Scientist: Which surface of the target, a bacterial GIY-YIG nuclease family protein, does this nanobody cover?

The target sequence: MSSWFLYLVRTERGALYTGVSTDVQRRLEQHDSGRGAKSLRGAGALRLAFCAEVGERARALSLEARVKRLGKAQKERLVAAQPPPDGLNELLEELSGHRGAASRSADEESS

The starting nanobody: EVQLVESGGGVVQPGGSLRLSCVASRISSGLIMMAWYRQTPGNQRDWLATINSGGDTYYADSVKGRFTVSRDNAKNTVYLQMNSLRPEDTALYYCRDQTGSYWGQGTLVTVSS

This is the structural model for those sequences.
Amino acid sequence: MSSWFLYLVRTERGALYTGVSTDVQRRLEQHDSGRGAKSLRGAGALRLAFCAEVGERARALSLEARVKRLGKAQKERLVAAQPPPDGLNELLEELSGHRGAASRSADEESS
Amino acid sequence: EVQLVESGGGVVQPGGSLRLSCVASRISSGLIMMAWYRQTPGNQRDWLATINSGGDTYYADSVKGRFTVSRDNAKNTVYLQMNSLRPEDTALYYCRDQTGSYWGQGTLVTVSS
């Protein structure tokens, strides 16, 4: 069974896109060629900002949904912290607990 | 299959410096996101530093200001420059490809007077 990865990519304009994949390198190539996510088309050069092996598909999808609900500032804190796979749940609980009014300003969130 | 080989470990006095190297082979797309970890006996591996393909770097608070991660894409190599070493830096040091499940075998660093 291939393991699933949770990743965040940074666009040229600085936005953070959240995704999951079993092959992050191939997925990044798809994004760069315009064959990946529609929200990343025309986004310029992409840089991987975070990547963690999270195991099963169901966990990866659950984590993806949780990260996508974060505001930009919370995603930046996740990237800066570089949590290991077993630290993701704890960090996401902390970030979700601090989502107050600031998280509603997530106009910069892509996808 | 990607293979990672760490080197540069050794014995050094407190306050000293070492540079670790991690050479990757059989990697088709180059080094996209590489990290350094360390492990002491009986403990989990601790994350130290990460560098992405764009040269952005991230550090654990415990090593920020003392350790520097860098890369040489032509050699498929990532480095960890360790300065102002302390006895608590004694550990087995690993590099990792964060986009896969690949670890190196580790290189031992001992900081002792």

Colleague: It covers a stretch of strand, Arg47 to Glu53, with a helix carrying Val24, Gln25 and Leu28 nearby, and a patch running from helical Val79 to Gln82 in a loop. Numbering is sequential along each chain, not by an antibody scheme. All structures and effects on binding here are computed, not measured, and may be mistaken. Each round is compared with the baseline, the best design so far.

Scientist: What happens with Tyr58Gln in the nanobody's CDR2 and Gln98Thr in CDR3?

Colleague: The pair is predicted to be strongly deleterious. In the baseline, Tyr58 lies against the target's Val79 and Gln82, and Gln98 hydrogen-bonds to the backbone of its Cys51. The variant cannot be placed reliably. Losing the broad ring or shortening the glutamine could each be responsible.

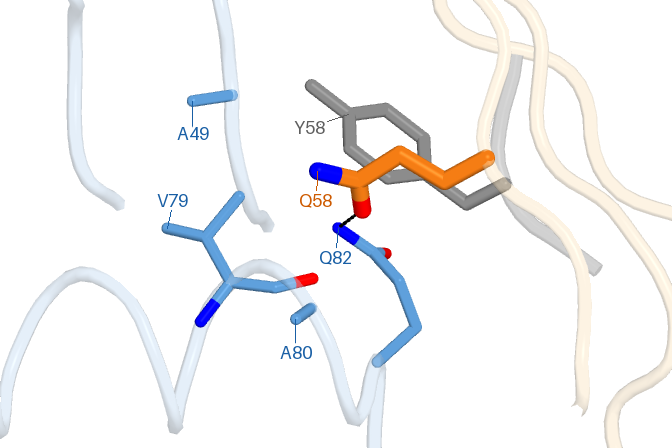
Tyr58Gln near the target's Val79 and Gln82, with the old side chain gray, the new one orange and target residues blue. Throughout, dashed lines are the polar contacts of just the one model drawn; a bond that most other predictions lack is treated as absent in the text.

Scientist: And Thr50Ser with Asn52His, both in CDR2?

Colleague: Predicted affinity is lower. Serine, like threonine, only grazes the target's Gln82. His52 keeps asparagine's hydrogen bond to the target's Leu48 backbone, adds one to Arg47 and leans on both residues. But the nanobody's Ser29 loses its bond to Glu29, and its Met33 leaves Phe50, so local gains may come at the expense of the wider fit.

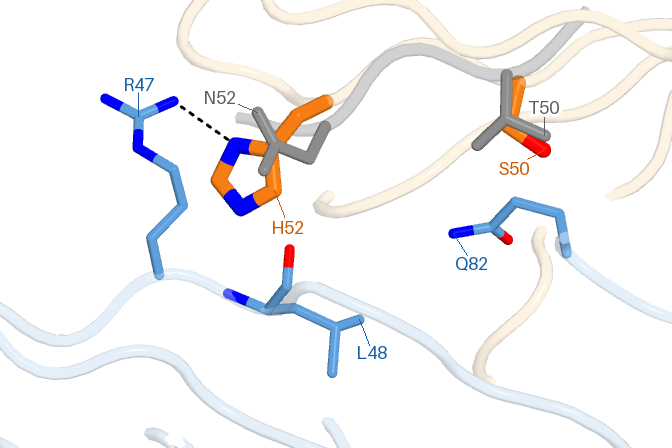
Asn52His and Thr50Ser with the target's Arg47, Leu48 and Gln82.

Scientist: How about Ser29Leu and Met33Trp in CDR1?

Colleague: The modelled interface deteriorates sharply, leaving no trustworthy arrangement. Ser29 touches the target's Gln25 and hydrogen-bonds to Glu29, a bond leucine's side chain cannot make. Met33 rests along the target's Leu48, Ala49 and Phe50, where a rigid tryptophan may be too bulky.

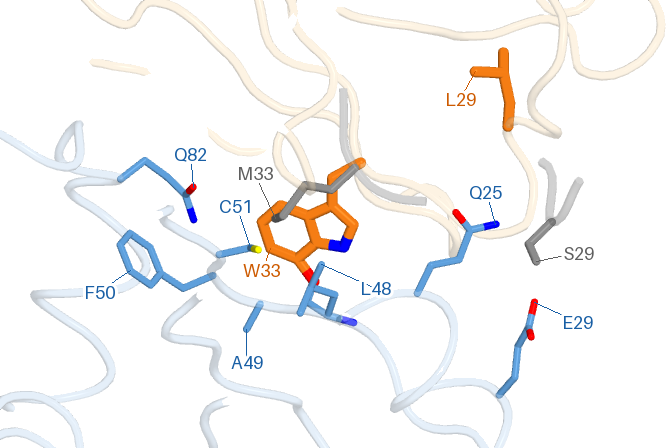
Met33Trp and Ser29Leu with target residues including Gln25, Glu29, Leu48 and Phe50.

Scientist: What about Ile32Leu in CDR1 with Thr50Met?

Colleague: The predicted effect is positive, and this becomes the baseline. Leu32 keeps isoleucine's contacts with the target's Gln25 and Leu48, though not Leu28. Met50 settles against Gln82, which threonine hardly reaches. The longer reach or leucine's different branching could help, but their contributions cannot be separated.

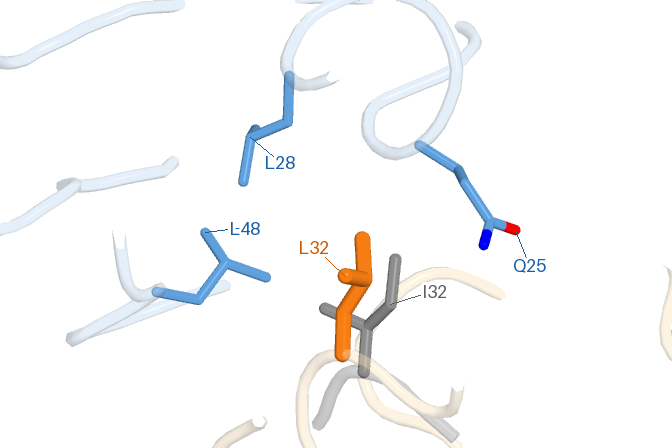
Ile32Leu beside the target's Gln25, Leu28 and Leu48.

Scientist: What do Asn52Gln and Asp56Gly do in CDR2?

Colleague: They make predicted affinity much lower. Gln52 preserves the hydrogen bond to the target's Leu48 backbone, but Gly56 gives up aspartate's salt bridge with the target's Arg47 and makes no stable contact. That lost charge pair is the likelier cause.

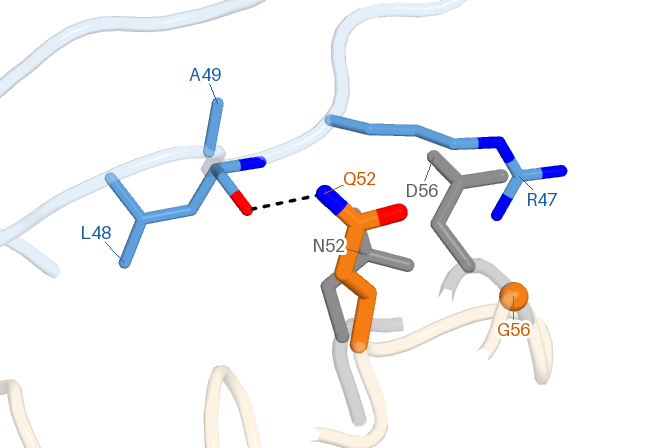
Asn52Gln and Asp56Gly near the target's Arg47, Leu48 and Ala49.

Scientist: Suppose it is Asp56Ser, with Thr99Leu in CDR3?

Colleague: The predicted effect is strongly negative. Serine is polar but lacks the charge that pairs Asp56 with Arg47. Thr99 nestles against the target's Val24 and Cys51, where leucine might crowd the fit. With no dependable model of the complex, both explanations are conjecture.

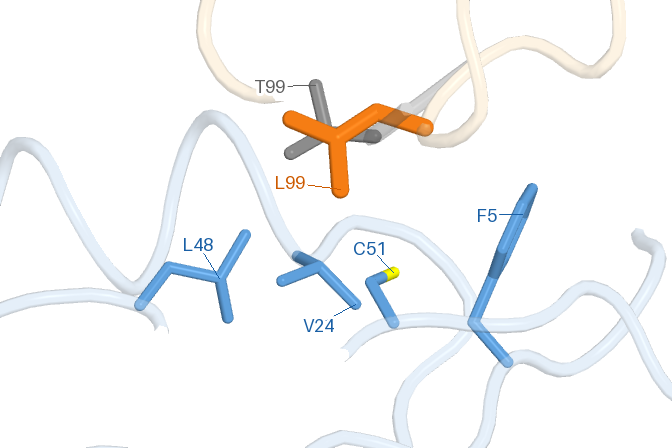
Thr99Leu among the target's Phe5, Val24, Leu48 and Cys51.

Scientist: And Gly54Ala with Asp56Thr, both in CDR2?

Colleague: Here the modelled interface deteriorates greatly. Ala54 meets Arg47 more fully than glycine does, but Thr56 loses the salt bridge and finds no lasting partner. The hydrogen bond to the Leu48 backbone passes from the nanobody's Asn52 to its Ser53, Met33 trades Ala49 for Cys51, and framework Trp47 leaves Gln82. A methyl group against Arg47 seems a poor substitute for a charge.

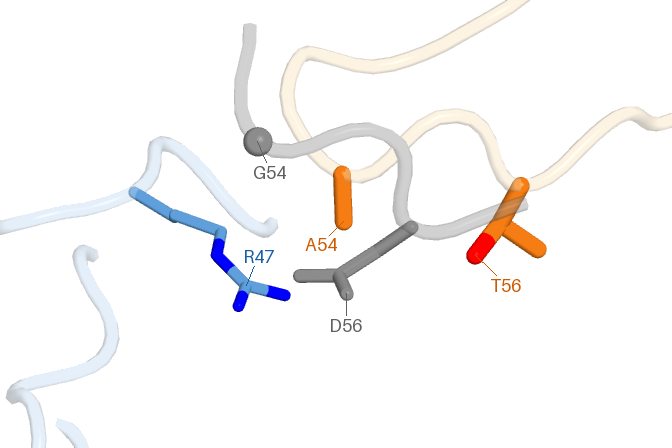
Gly54Ala and Asp56Thr beside the target's Arg47.

Scientist: What comes of Met33Val and Asp56Lys?

Colleague: That combination is predicted to be highly deleterious, and its placement is uncertain. Valine is shorter than methionine and may not span the strand from Leu48 to Phe50. Lysine puts a positive charge where aspartate pairs with Arg47, inviting repulsion.

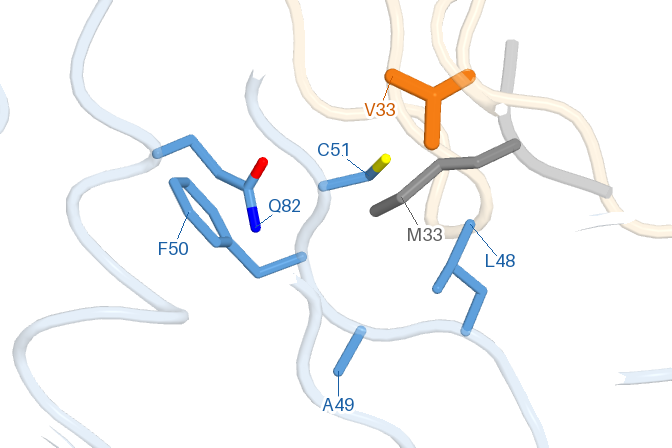
Met33Val by the target's Leu48, Ala49, Phe50 and Cys51.

Scientist: How do Gly30Lys and Met33Leu fare in CDR1?

Colleague: The modelled interface improves, so both join the baseline. Gly30 scarcely meets the target's Gln25, whereas Lys30 hydrogen-bonds to it through its own backbone, so the new charge is not making that bond. Leu33 holds Leu48 and Phe50 but lets go of Ala49. The nanobody's Thr99 gains a hydrogen bond to Gln25 and Asp56 sits closer against Arg47, while its Arg96 loses a salt bridge with the target's Glu53. Better seating around Gln25 may outweigh that loss.

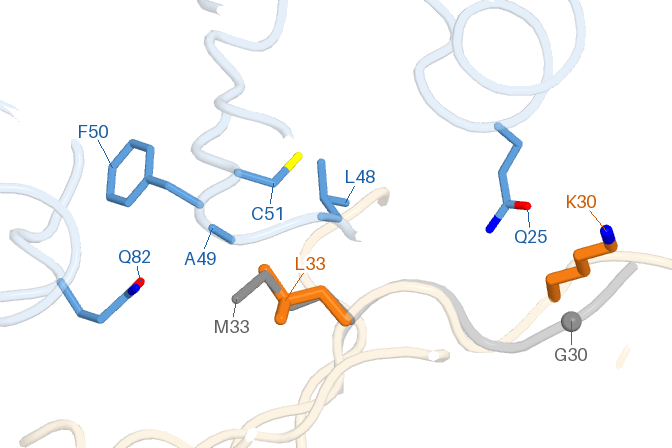
Met33Leu and Gly30Lys with target residues including Gln25, Leu48 and Phe50.

Scientist: What is the effect of Asn52Leu and Gln98Met?

Colleague: Predicted affinity is far lower, and no convincing complex emerges. Leucine resembles asparagine in size but cannot supply its hydrogen bond to the Leu48 backbone. Gln98 by now only brushes the target's Phe5 and Cys51, so the missing bond is the more obvious suspect, though methionine may contribute.

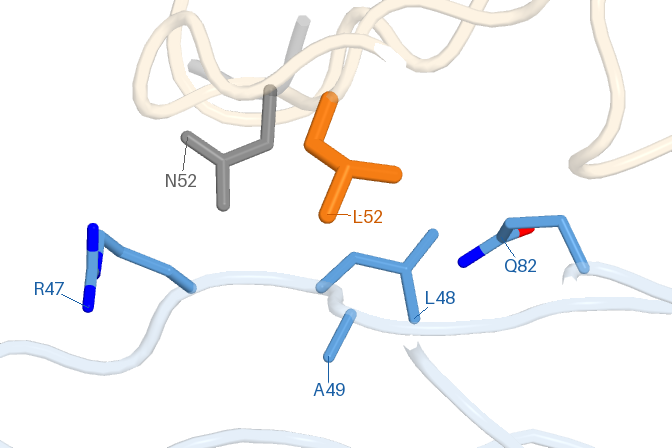
Asn52Leu near the target's Arg47, Leu48, Ala49 and Gln82.

Scientist: And Gly54Asn with Ser101Leu in CDR3?

Colleague: Together they have a large negative predicted effect. Ser101 hydrogen-bonds to the target's Glu53, and leucine would offer that carboxylate only hydrocarbon. Gly54 just skims Arg47, but its backbone flexibility might matter to the loop. The variant's position is too uncertain to tell.

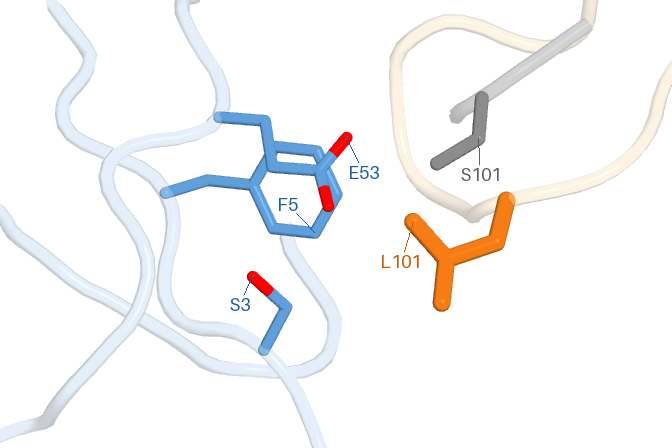
Ser101Leu near the target's Ser3, Phe5 and Glu53.

Scientist: What if CDR1 takes Leu32Ile and Leu33His?

Colleague: The modelled interface deteriorates markedly. Ile32 keeps no steady hold on Gln25 or Leu48. His33 touches Leu48 and hydrogen-bonds to its backbone, but loses Phe50. Arg96 regains its salt bridge, while Lys30 loses its bond to Gln25 and Met50 leaves Gln82. Since isoleucine makes good contacts in the starting design, its detachment here probably reflects its changed neighbours.

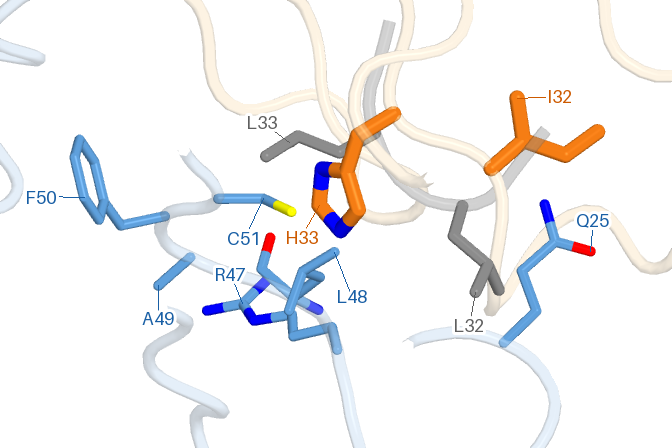
Leu33His and Leu32Ile with target residues including Gln25, Leu48 and Phe50.

Scientist: And Leu32Thr with Leu33Ile?

Colleague: Predicted affinity is again much lower. Ile33 retains Leu48 and Phe50, but the smaller, more polar Thr32 loses Leu48 and only glances off Gln25. Although Thr99 gains contact with Gln25, Lys30's backbone bond to it disappears. This suggests that position 32 needs enough hydrophobic bulk to bridge helix and strand.

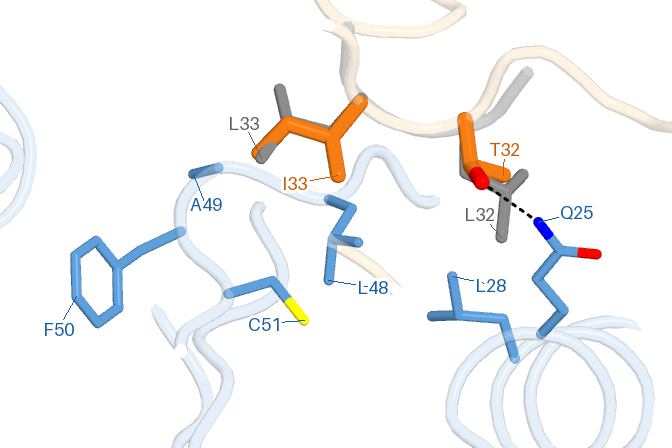
Leu33Ile and Leu32Thr with the target's Gln25, Leu28 and Leu48 through Cys51.

Scientist: What about Leu33Val and Gln98Val?

Colleague: They are predicted to be very deleterious, with no reliable placement on the target. Valine shortens the side chain covering Leu48 and Phe50, and replaces a polar residue at the fringe of Phe5 and Cys51. Both variants with Val33 fare badly, which fits a need for reach, though each carries another mutation.

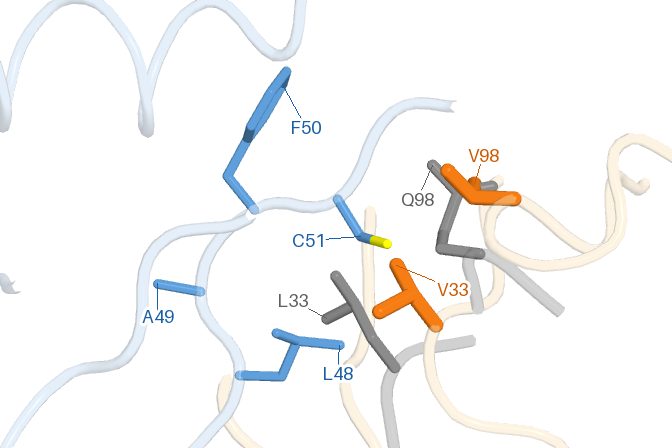
Leu33Val and Gln98Val, shown with the target's Leu48 through Cys51.

Scientist: How does Asp56Leu with Ser101Gly turn out?

Colleague: The predicted effect is heavily negative. The nanobody loses its salt bridge to Arg47 and its hydrogen bond to Glu53, and neither replacement stays in contact. Thr99's bond to Gln25 goes too. In CDR1, Ser28 gains a backbone hydrogen bond to Gln25, and Lys30 rests against Gln25 and forms a salt bridge with Glu29. Those gains apparently cannot replace the polar anchors at both ends of the strand.

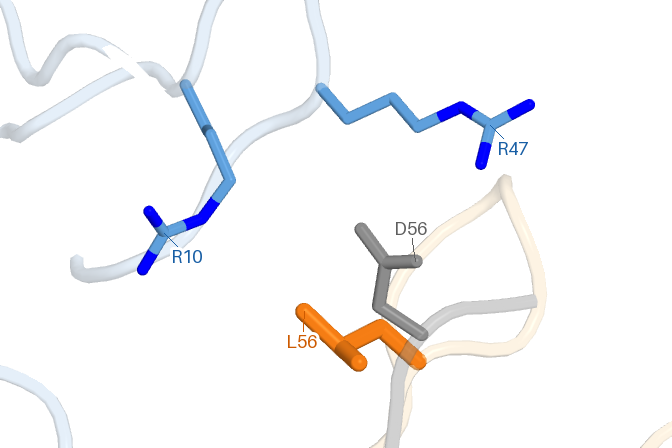
Asp56Leu near the target's Arg10 and Arg47.

Scientist: And Tyr58Met with Gln98Trp?

Colleague: The modelled interface deteriorates substantially. Met58 keeps tyrosine's contact with Val79, and Trp98 presses against Phe5, Val24 and Cys51, much more than glutamine does. But the nanobody shifts. Its Tyr37 gains a hydrogen bond to the Gln82 backbone, Thr99 moves from Val24 to Phe5, and both Lys30 and Thr99 lose their bonds to Gln25. The large ring may be accommodated only by unseating other contacts.

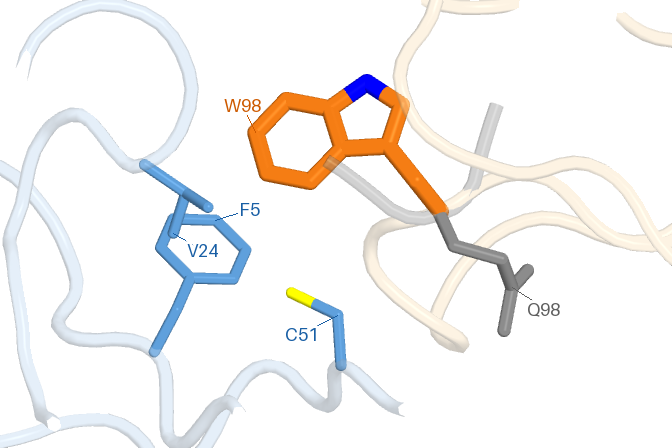
Gln98Trp against the target's Phe5, Val24 and Cys51.

Scientist: What do Met50Thr and Gln98Glu bring?

Colleague: They are predicted to be beneficial, and the baseline takes both. The restored Thr50 now contacts Gln82 as methionine does, while Glu98, like glutamine, lies only lightly by Phe5 and Cys51. The visible gains are elsewhere: Leu33 adds Ala49 and Cys51, and Tyr58 regains Gln82. The nanobody may sit more snugly, but the mutated residues' own contacts don't explain why.

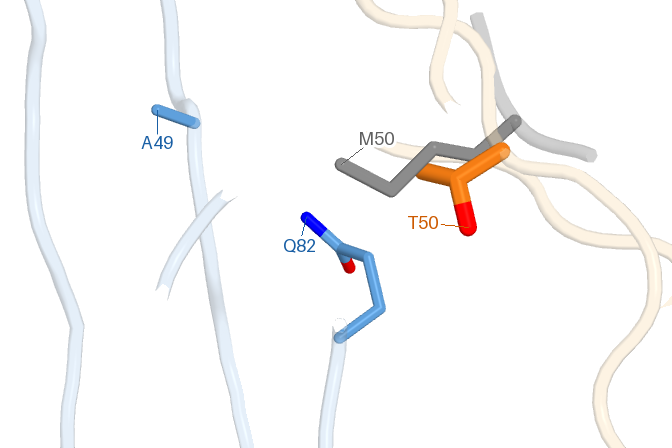
Met50Thr near the target's Ala49 and Gln82.

Scientist: What happens with Leu32Asp and Tyr58Ile?

Colleague: Predicted affinity is far lower, and the variant has no credible docked position. In this baseline Leu32 touches Gln25, Leu28 and Leu48, a largely hydrophobic site where burying a charge should be costly. Isoleucine may also lack the breadth with which Tyr58 covers Val79 and Gln82.

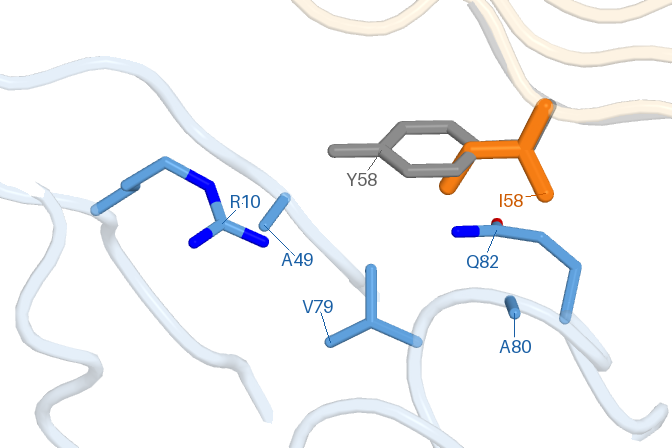
Tyr58Ile, with the variant laid onto the earlier design's pose, near target residues including Val79 and Gln82.

Scientist: So which design is best overall?

Colleague: The baseline carrying Gly30Lys, Ile32Leu, Met33Leu and Gln98Glu, with position 50 back at threonine. Its predicted affinity is much higher than the starting nanobody's, and its interface is modelled with confidence.

Its sequence: EVQLVESGGGVVQPGGSLRLSCVASRISSKLLLMAWYRQTPGNQRDWLATINSGGDTYYADSVKGRFTVSRDNAKNTVYLQMNSLRPEDTALYYCRDETGSYWGQGTLVTVSS

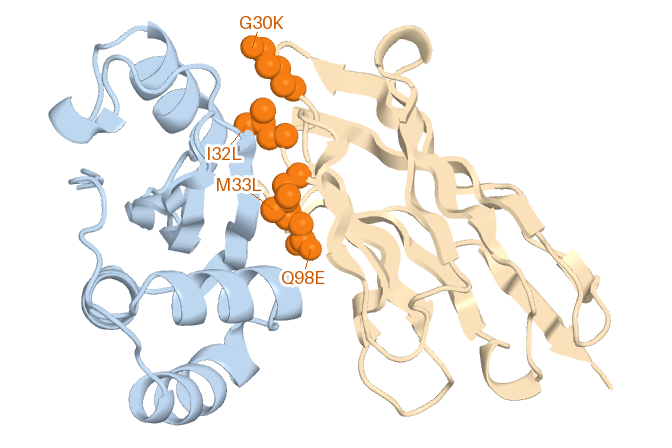
The whole final complex, with the target pale blue, the nanobody pale orange and side chains that differ from the start as orange spheres.

Scientist: What does this target want from a binder?

Colleague: Every round changes two positions, so individual preferences are inferences. The predictions favor a hydrophobic centre of medium-sized side chains: Leu32 bridging the target's Gln25, Leu28 and Leu48, and Leu33 lying along Leu48 to Cys51. Beside it, the nanobody's Trp47, Thr50 and Tyr58 cover the patch from Val79 to Gln82, with the aromatic ring at 58 worth keeping.

Around these, they favor well-matched polar partners. Asp56 supplies a negative charge for Arg47, and every variant replacing it fares far worse. Asn52 offers a compact amide to the Leu48 backbone, Ser101 a hydroxyl to Glu53, and Thr99 and the backbone of Lys30 hydrogen-bond to Gln25. Position 98 does best as glutamate or glutamine, and 54 as glycine.

The predictions disfavor small polar or charged residues at 32, short or bulky ones at 33, and hydrophobic replacements for the polar anchors. They also disfavor extra contact at one spot when it costs the established fit elsewhere.